The binder covers a sheet of strands on large ribosomal subunit protein uL18, together with the neighboring loops and the edge of a helix. This surface mixes aromatic and aliphatic side chains with polar and charged ones.

Target sequence: MKNSTRQNRTRFKLKKVTDRKRLSIFKSNNHIYAQIINDEKGVTLASASSLEKSIRTENKTKKELAERIGKEIAKRSIENGIKEVAFDKGKYKYHGIIKILAEAARAGGLNF

The starting design, an 83-residue minibinder, meets it mainly through helices 1 and 4: SPLFDTEELKEFISTMLITQARNAIRATRGDKEKSQRYQDVLDALEAGGLSLEEIIRLINRIKEIAGVPDEYYDVFIEVLRQQ

Predicted starting complex, target first:
Amino acid sequence: MKNSTRQNRTRFKLKKVTDRKRLSIFKSNNHIYAQIINDEKGVTLASASSLEKSIRTENKTKKELAERIGKEIAKRSIENGIKEVAFDKGKYKYHGIIKILAEAARAGGLNF
Amino acid sequence: SPLFDTEELKEFISTMLITQARNAIRATRGDKEKSQRYQDVLDALEAGGLSLEEIIRLINRIKEIAGVPDEYYDVFIEVLRQQ
Repeated sequence: MKNSTRQNRTRFKLKKVTDRKRLSIFKSNNHIYAQIINDEKGVTLASASSLEKSIRTENKTKKELAERIGKEIAKRSIENGIKEVAFDKGKYKYHGIIKILAEAARAGGLNF
Repeated sequence: SPLFDTEELKEFISTMLITQARNAIRATRGDKEKSQRYQDVLDALEAGGLSLEEIIRLINRIKEIAGVPDEYYDVFIEVLRQQ
């Protein structure tokens, strides 16, 4: 038990550093999508987007959508036990809608 | 009446599915059958020219390959069907 527990803690720390979850952003002219990805398992752990009825009906401008989605993805990520992420803006520059979303996610508690 | 611009919606969802298929292919390298099934989905997405129904079919295929519930895919299907 003790040796197994120590080994599991060390393996957990190494996995956590190498398995950092990724906050991935995609936007188009009218839509914004954010997700938290476990790259090792190839699955999405949390998402938030303008496709969701409540988000699209309560937020009419893209700036409002970005702010709402940033807060929502942070909330859903933290509910999944994930506070530390790697920010993946992909091909986008860090300004405008991407910056608004990222800053809202940080304000919602995500560390990146 | 449609909720979104149809071609924009198709492009938006297809781009997300391509990203997910690529992640899944990488994560399933140890299971060649499963990885190939994801690769088939990726090939279809990258070929382009898909109808709404074809995209829904590919989403359902991804769900089948994954073998676990993922309500986030159900949001995609629901929106596409409302178009």

All structures and binding effects here are predicted by a model, so experiments might show something different. Each variant makes one replacement in the parent, the best design so far, and is compared with it.

## Threonine 19 to aspartate

Binder Thr19, in helix 1, has no consistent contact with the target. What does aspartate do here? Computed binding goes up, and this variant becomes the parent. Asp19 rests against target Phe26, a new contact that may explain the gain.

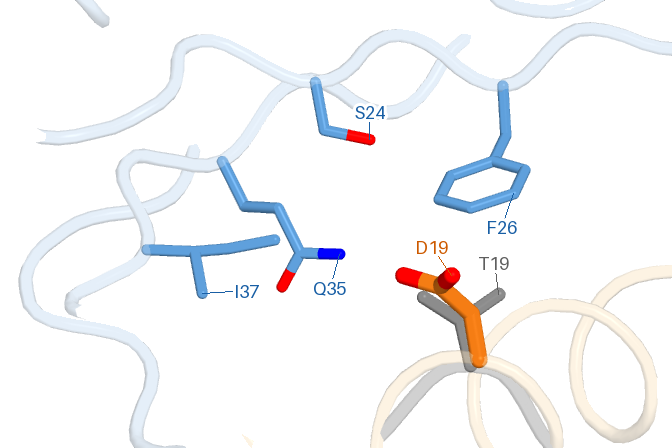
Threonine 19 (gray) to aspartate (orange), with target Ser24, Phe26, Gln35 and Ile37 in blue. Dashes in these pictures mark polar contacts in a single prediction; a bond that most other predictions lack is treated as absent in the text.

## Phenylalanine 12 to proline

Binder Phe12, in helix 1, nestles among target Phe26, Lys27, His31, Ile32, Tyr33 and Leu51. How does proline fare there? It is predicted to be severely damaging, with no reliable bound arrangement. Proline removes the ring and probably distorts the helix too.

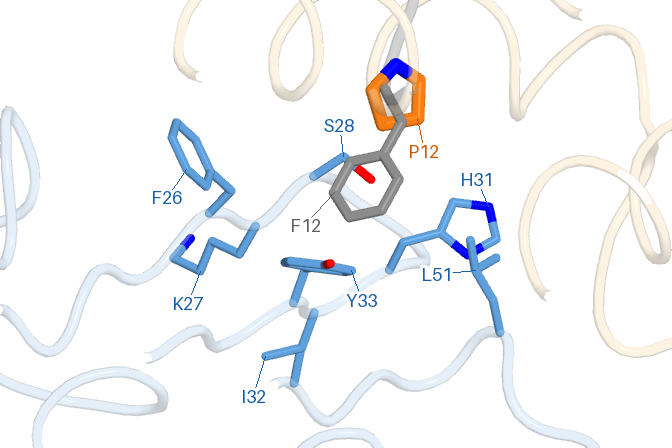
Phenylalanine 12 to proline, overlaid on the parent's pose, with target Phe26, His31 and Tyr33.

## Phenylalanine 12 to tyrosine

What if tyrosine adds just a hydroxyl to the ring in that pocket? Computed binding goes down sharply, and the binder cannot be placed with confidence. The pocket may lack room or a hydrogen-bond partner for the hydroxyl.

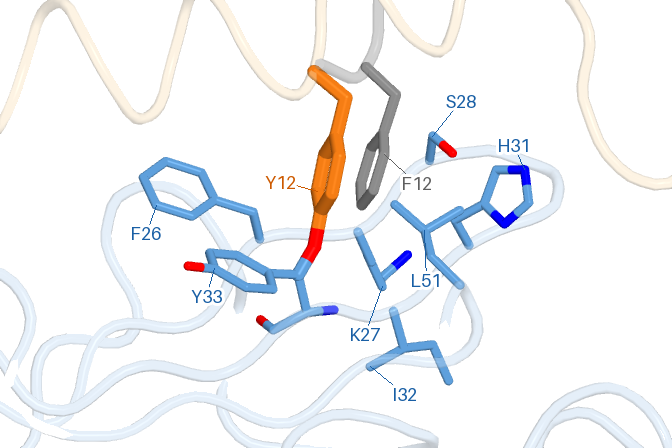
Phenylalanine 12 to tyrosine, with target Phe26, His31, Ile32 and Tyr33.

## Phenylalanine 12 to leucine

Can leucine, nonpolar but not aromatic, take over the contacts of binder Phe12? The variant is a far poorer predicted binder, and its position on the target is uncertain. Hydrophobicity alone seems insufficient for this pocket.

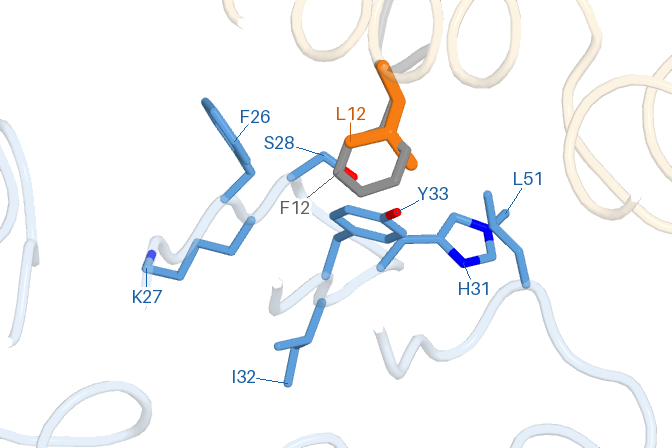
Phenylalanine 12 to leucine, with target Phe26, His31, Tyr33 and Leu51.

## Phenylalanine 76 to tyrosine

In helix 4, binder Phe76 lies against target Tyr33 and Leu51. How does tyrosine compare? It is predicted to weaken binding. Tyr76 keeps Leu51 but loses Tyr33, while binder Met16 and Asp19 lose target Phe26. Accommodating the hydroxyl may shift helix 1 as well.

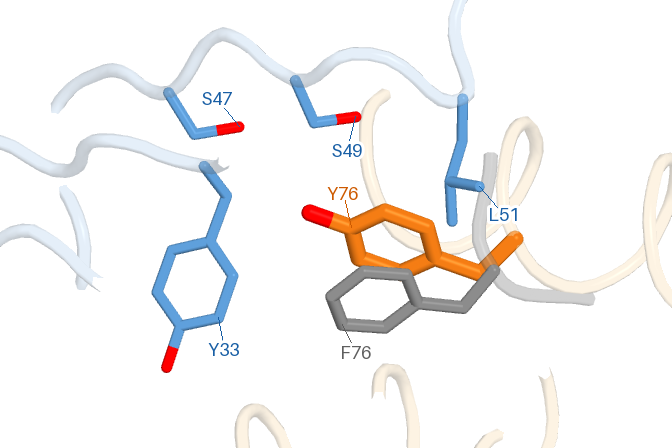
Phenylalanine 76 to tyrosine, with target Tyr33 and Leu51.

## Tyrosine 72 to methionine

Binder Tyr72, in helix 4, runs along target Thr44 through Ser47 and hydrogen-bonds to the Leu45 backbone. What follows from a switch to methionine? The variant is a far better predicted binder and becomes the parent.

Met72 touches target Tyr33, Ser47, Ala48, Ser49 and Glu52. Binder Asp19 and Gln20 gain hydrogen bonds to target Gln35 and Tyr33, respectively. The flexible, nonpolar chain probably fits where the rigid ring cannot, letting helix 1 settle against the sheet.

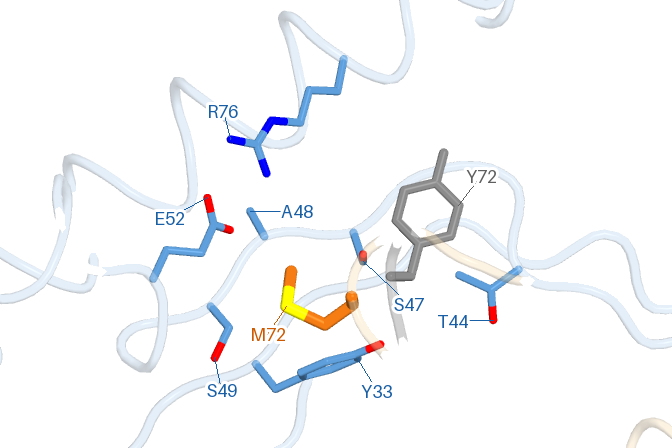
Tyrosine 72 to methionine, with target Tyr33, Thr44, Ser47, Ser49 and Glu52.

## Valine 75 to asparagine

Binder Val75, in helix 4, contacts target Leu51 and Glu52. Does asparagine suit this spot? It is computed to be highly unfavorable, and no dependable complex emerges. A polar amide is probably a poor neighbor for the target's leucine.

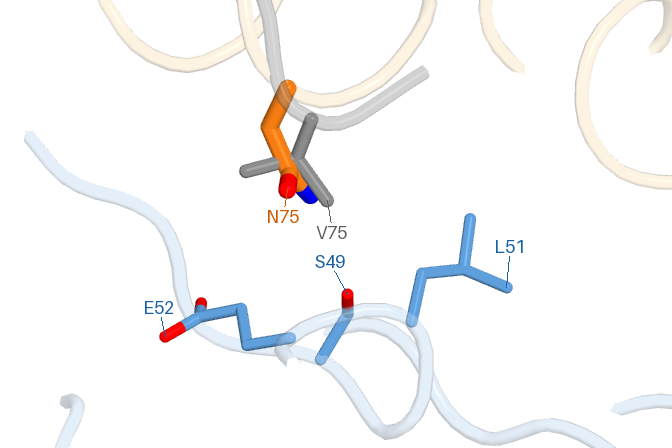
Valine 75 to asparagine, with target Ser49, Leu51 and Glu52.

## Alanine 27 to tyrosine

Binder Ala27, in helix 1, touches target Lys41. What does the much larger tyrosine bring? Computed binding goes down steeply. Tyr27 spreads over target Glu40, Lys41 and Gly42, but binder Gln20 loses its hydrogen bond to target Gln35, and binder Asp70 leaves target Thr44. The bulk may lever the binder out of position.

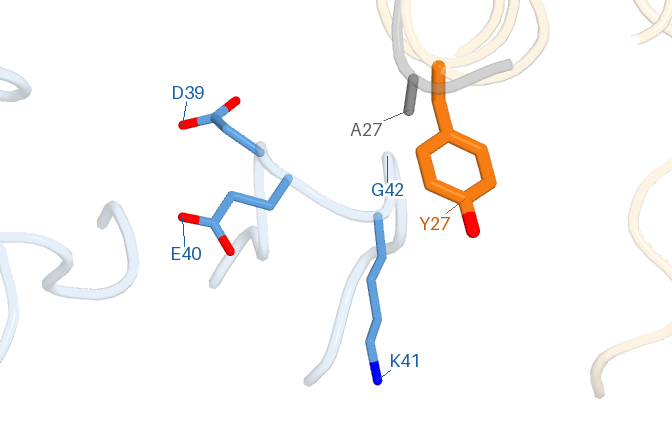
Alanine 27 to tyrosine, with target Glu40, Lys41 and Gly42.

## Methionine 72 to threonine

Binder Met72 spans target Tyr33, Ser47 through Ser49, and Glu52. How does short, polar threonine do? It is predicted to weaken binding. Thr72 keeps Tyr33 and hydrogen-bonds to Ser47, but misses Ala48, Ser49 and Glu52, suggesting that reach matters here.

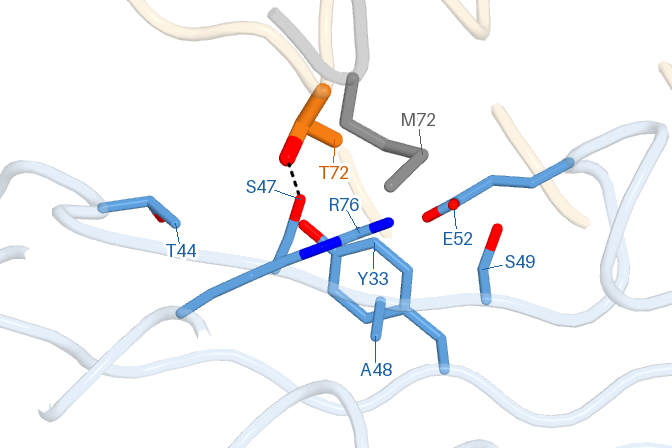
Methionine 72 to threonine, with target Tyr33, Ser47, Ala48, Ser49 and Glu52.

## Phenylalanine 12 to histidine

Binder Phe12 still sits among target Lys27, His31, Ile32, Tyr33 and Leu51. Can histidine's ring serve there? It is predicted to be very damaging. His12 touches target Phe26 and His31 and hydrogen-bonds to Ser28, but gives up Lys27, Ile32, Tyr33 and Leu51. The polar bond apparently cannot repay the lost packing.

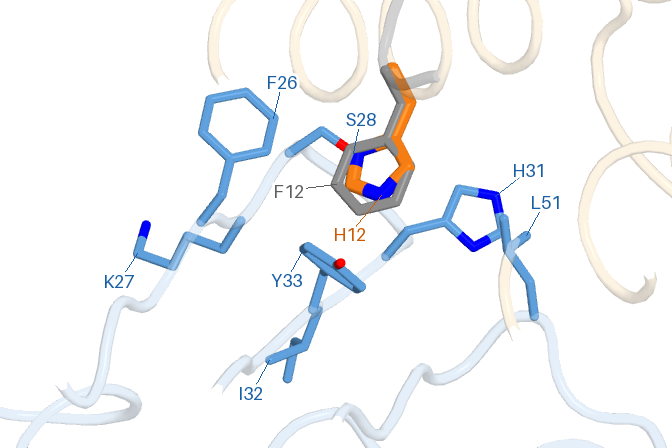
Phenylalanine 12 to histidine, with target Phe26, Ser28, His31 and Tyr33.

## Asparagine 23 to valine

Binder Asn23, in helix 1, only grazes target Arg22, Ile37, Asp39 and Gly42. What happens with valine? The replacement is computed to be favorable and is carried forward. Val23 sits against target Gly42, plausibly a snugger fit. Farther off, binder Glu8 gains hydrogen bonds to target Ser28 and the backbone of Asn29 and Asn30, though binder Asp19 loses its bond to target Gln35.

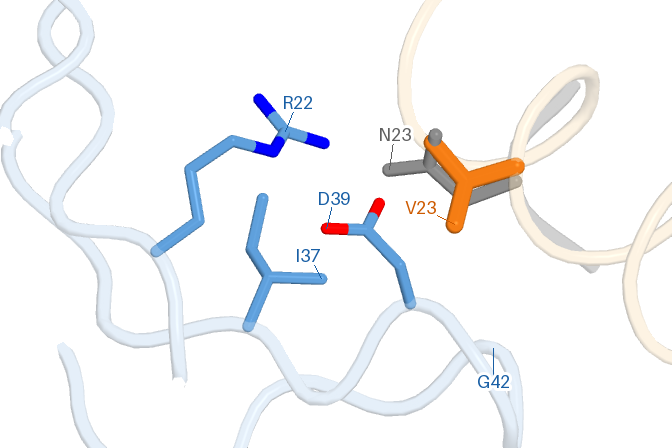
Asparagine 23 to valine, with target Arg22, Ile37, Asp39 and Gly42.

## Aspartate 19 to leucine

Binder Asp19 leans on target Phe26. Does nonpolar leucine make a difference? Computed binding is about the same, so the parent stays. Leu19 merely brushes the ring, which may be why its hydrophobicity adds nothing.

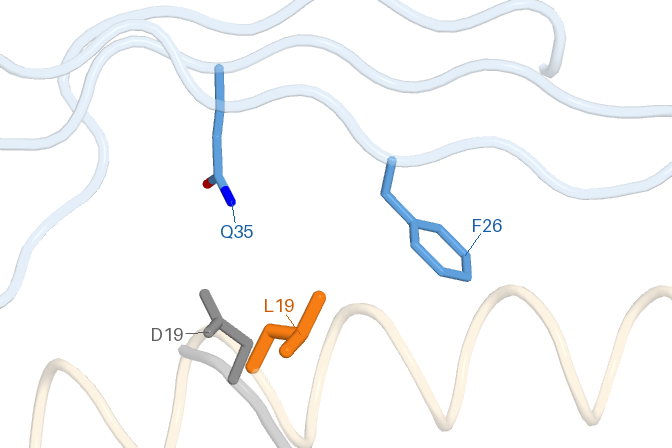
Aspartate 19 to leucine, with target Phe26 and Gln35.

## Valine 75 to asparagine, with Val23

Binder Val75 still meets target Leu51 and Glu52. How does asparagine fare in the current parent? It is again predicted to weaken binding greatly. This time a complex is modelled, in which Asn75 loses Leu51 and only skims Glu52, supporting the need for nonpolar contact.

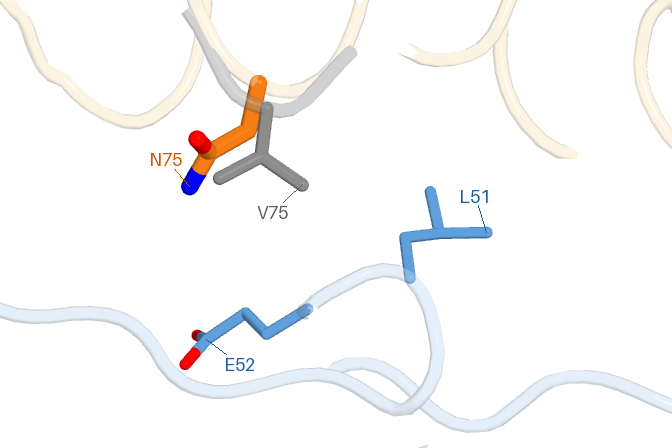
Valine 75 to asparagine, with target Leu51 and Glu52.

## Leucine 9 to methionine

Binder Leu9, in helix 1, touches target Leu51. What does the longer methionine do? It makes a much poorer predicted binder. Met9 keeps Leu51 and adds target His31, while binder Glu8 and Asp70 lose hydrogen bonds to target Asn29 and Tyr33, respectively. The local contacts do not explain so large a drop.

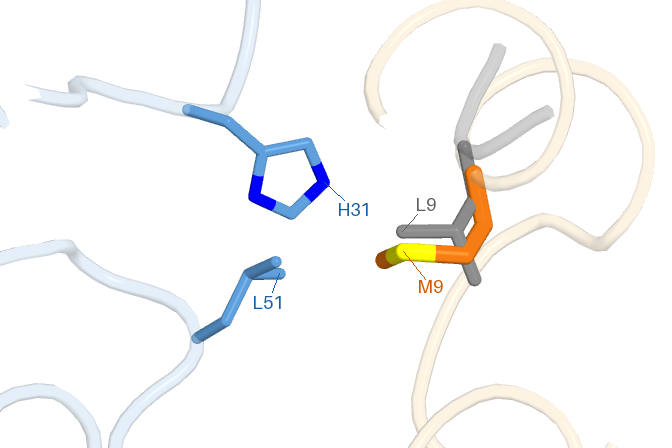
Leucine 9 to methionine, with target His31 and Leu51.

## Methionine 16 to isoleucine

Binder Met16, in helix 1, lies across target Phe26 and Tyr33. How does branched isoleucine compare? It is predicted to be advantageous, giving a new parent. Ile16 touches the same rings, and binder Val23 now reaches target Ile37. A less flexible side chain may cost less to fix in place, though the contacts leave the reason open.

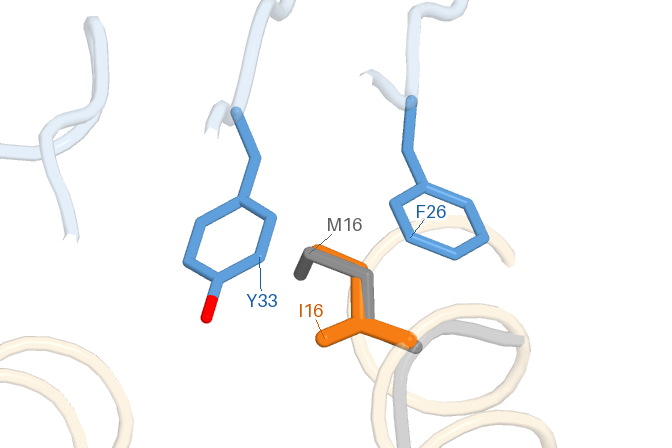
Methionine 16 to isoleucine, with target Phe26 and Tyr33.

## Phenylalanine 12 to alanine

What if binder Phe12, in its pocket between target Phe26, His31, Tyr33 and Leu51, is trimmed to alanine? Computed binding goes down. Ala12 retains only Phe26 and His31, presumably leaving the pocket underfilled. The contacts do not show why this loss is milder than the others at this position, which come from different parents.

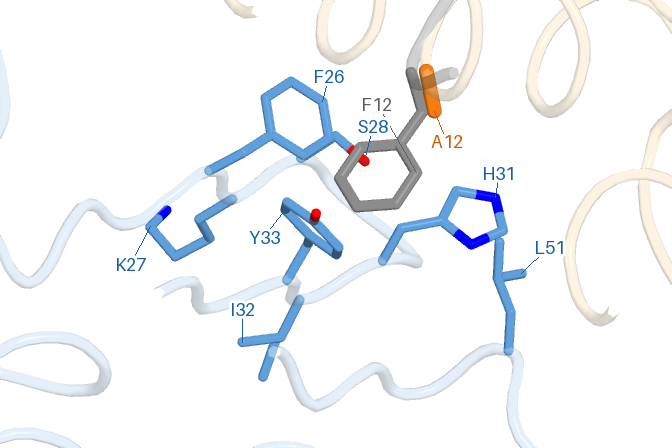
Phenylalanine 12 to alanine, with target Phe26, His31, Tyr33 and Leu51.

## Leucine 3 to proline

Leu3, in the binder's opening loop, rests on target Arg56. What is the effect of proline? It is predicted to be tolerated, with no real change, and the parent stays. Pro3 makes no lasting target contact, so this peripheral interaction seems dispensable.

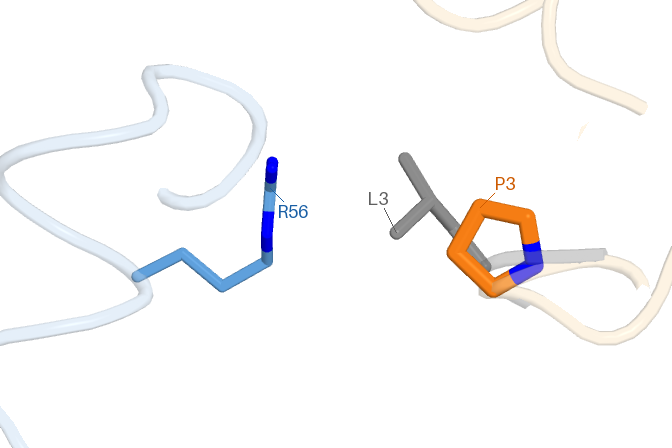
Leucine 3 to proline, with target Arg56.

## Aspartate 19 to asparagine

Binder Asp19 carries a negative charge beside target Phe26. Does neutral asparagine alter anything? Computed binding is essentially unchanged, and aspartate is kept. Asn19 also touches the ring, suggesting that the charge is not needed.

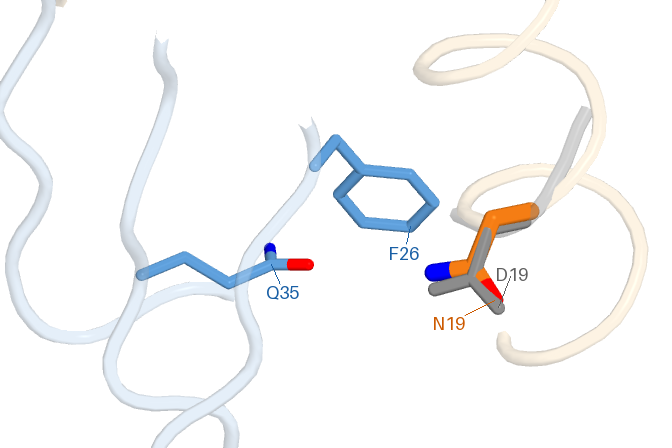
Aspartate 19 to asparagine, with target Phe26 and Gln35.

## Glutamine 82 to glutamate

Binder Gln82, in helix 4, just reaches target Arg56. What does negatively charged glutamate contribute? Computed binding holds about level, and the parent is retained. Glu82 forms a salt bridge with the arginine, but water probably competes for both charges at this edge.

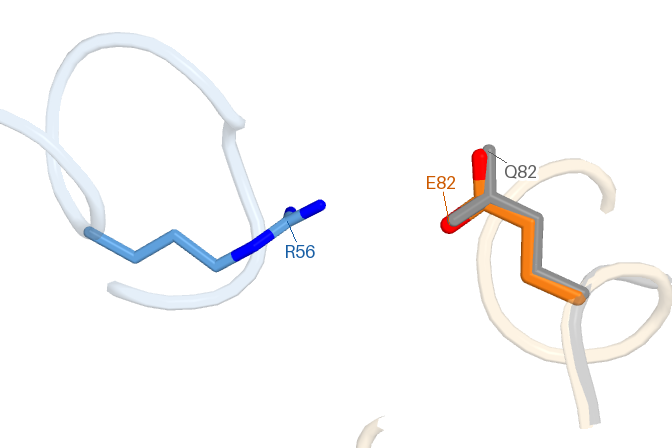
Glutamine 82 to glutamate, with target Arg56.

## What the target wants

The best design combines threonine 19 to aspartate, tyrosine 72 to methionine, asparagine 23 to valine and methionine 16 to isoleucine. It is a far better predicted binder than the start, with a confidently modelled interface.

Its sequence: SPLFDTEELKEFISTILIDQARVAIRATRGDKEKSQRYQDVLDALEAGGLSLEEIIRLINRIKEIAGVPDEMYDVFIEVLRQQ

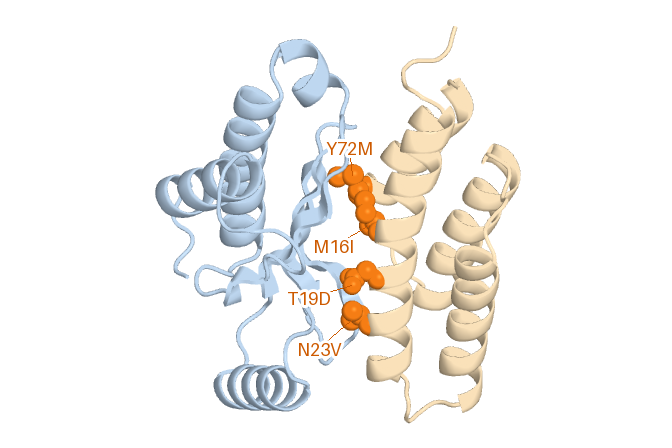
The final complex, with the target pale blue, the binder pale orange and side chains that differ from the start as orange spheres.

The predictions favor a closely fitted nonpolar core over target Phe26, Tyr33 and Leu51. On the binder, that means phenylalanine at 12 and 76, leucine at 9, isoleucine at 16, valine at 75 and long, flexible methionine at 72, with a compact valine at 23 beside target Ile37. Hydrogen bonds flank this core, from binder Glu8 to the target's Ser28 to Asn30 loop and from binder Gln20 to target Tyr33 and Gln35.

Binder positions 3, 19 and 82 allow some latitude. The predictions disfavor every replacement tried for Phe12, as well as a hydroxyl on the ring at 76, an amide at 75, bulk at 27, methionine at 9, and tyrosine or threonine at 72. An added contact or hydrogen bond appears to be worth little if it disturbs the fit of the rest.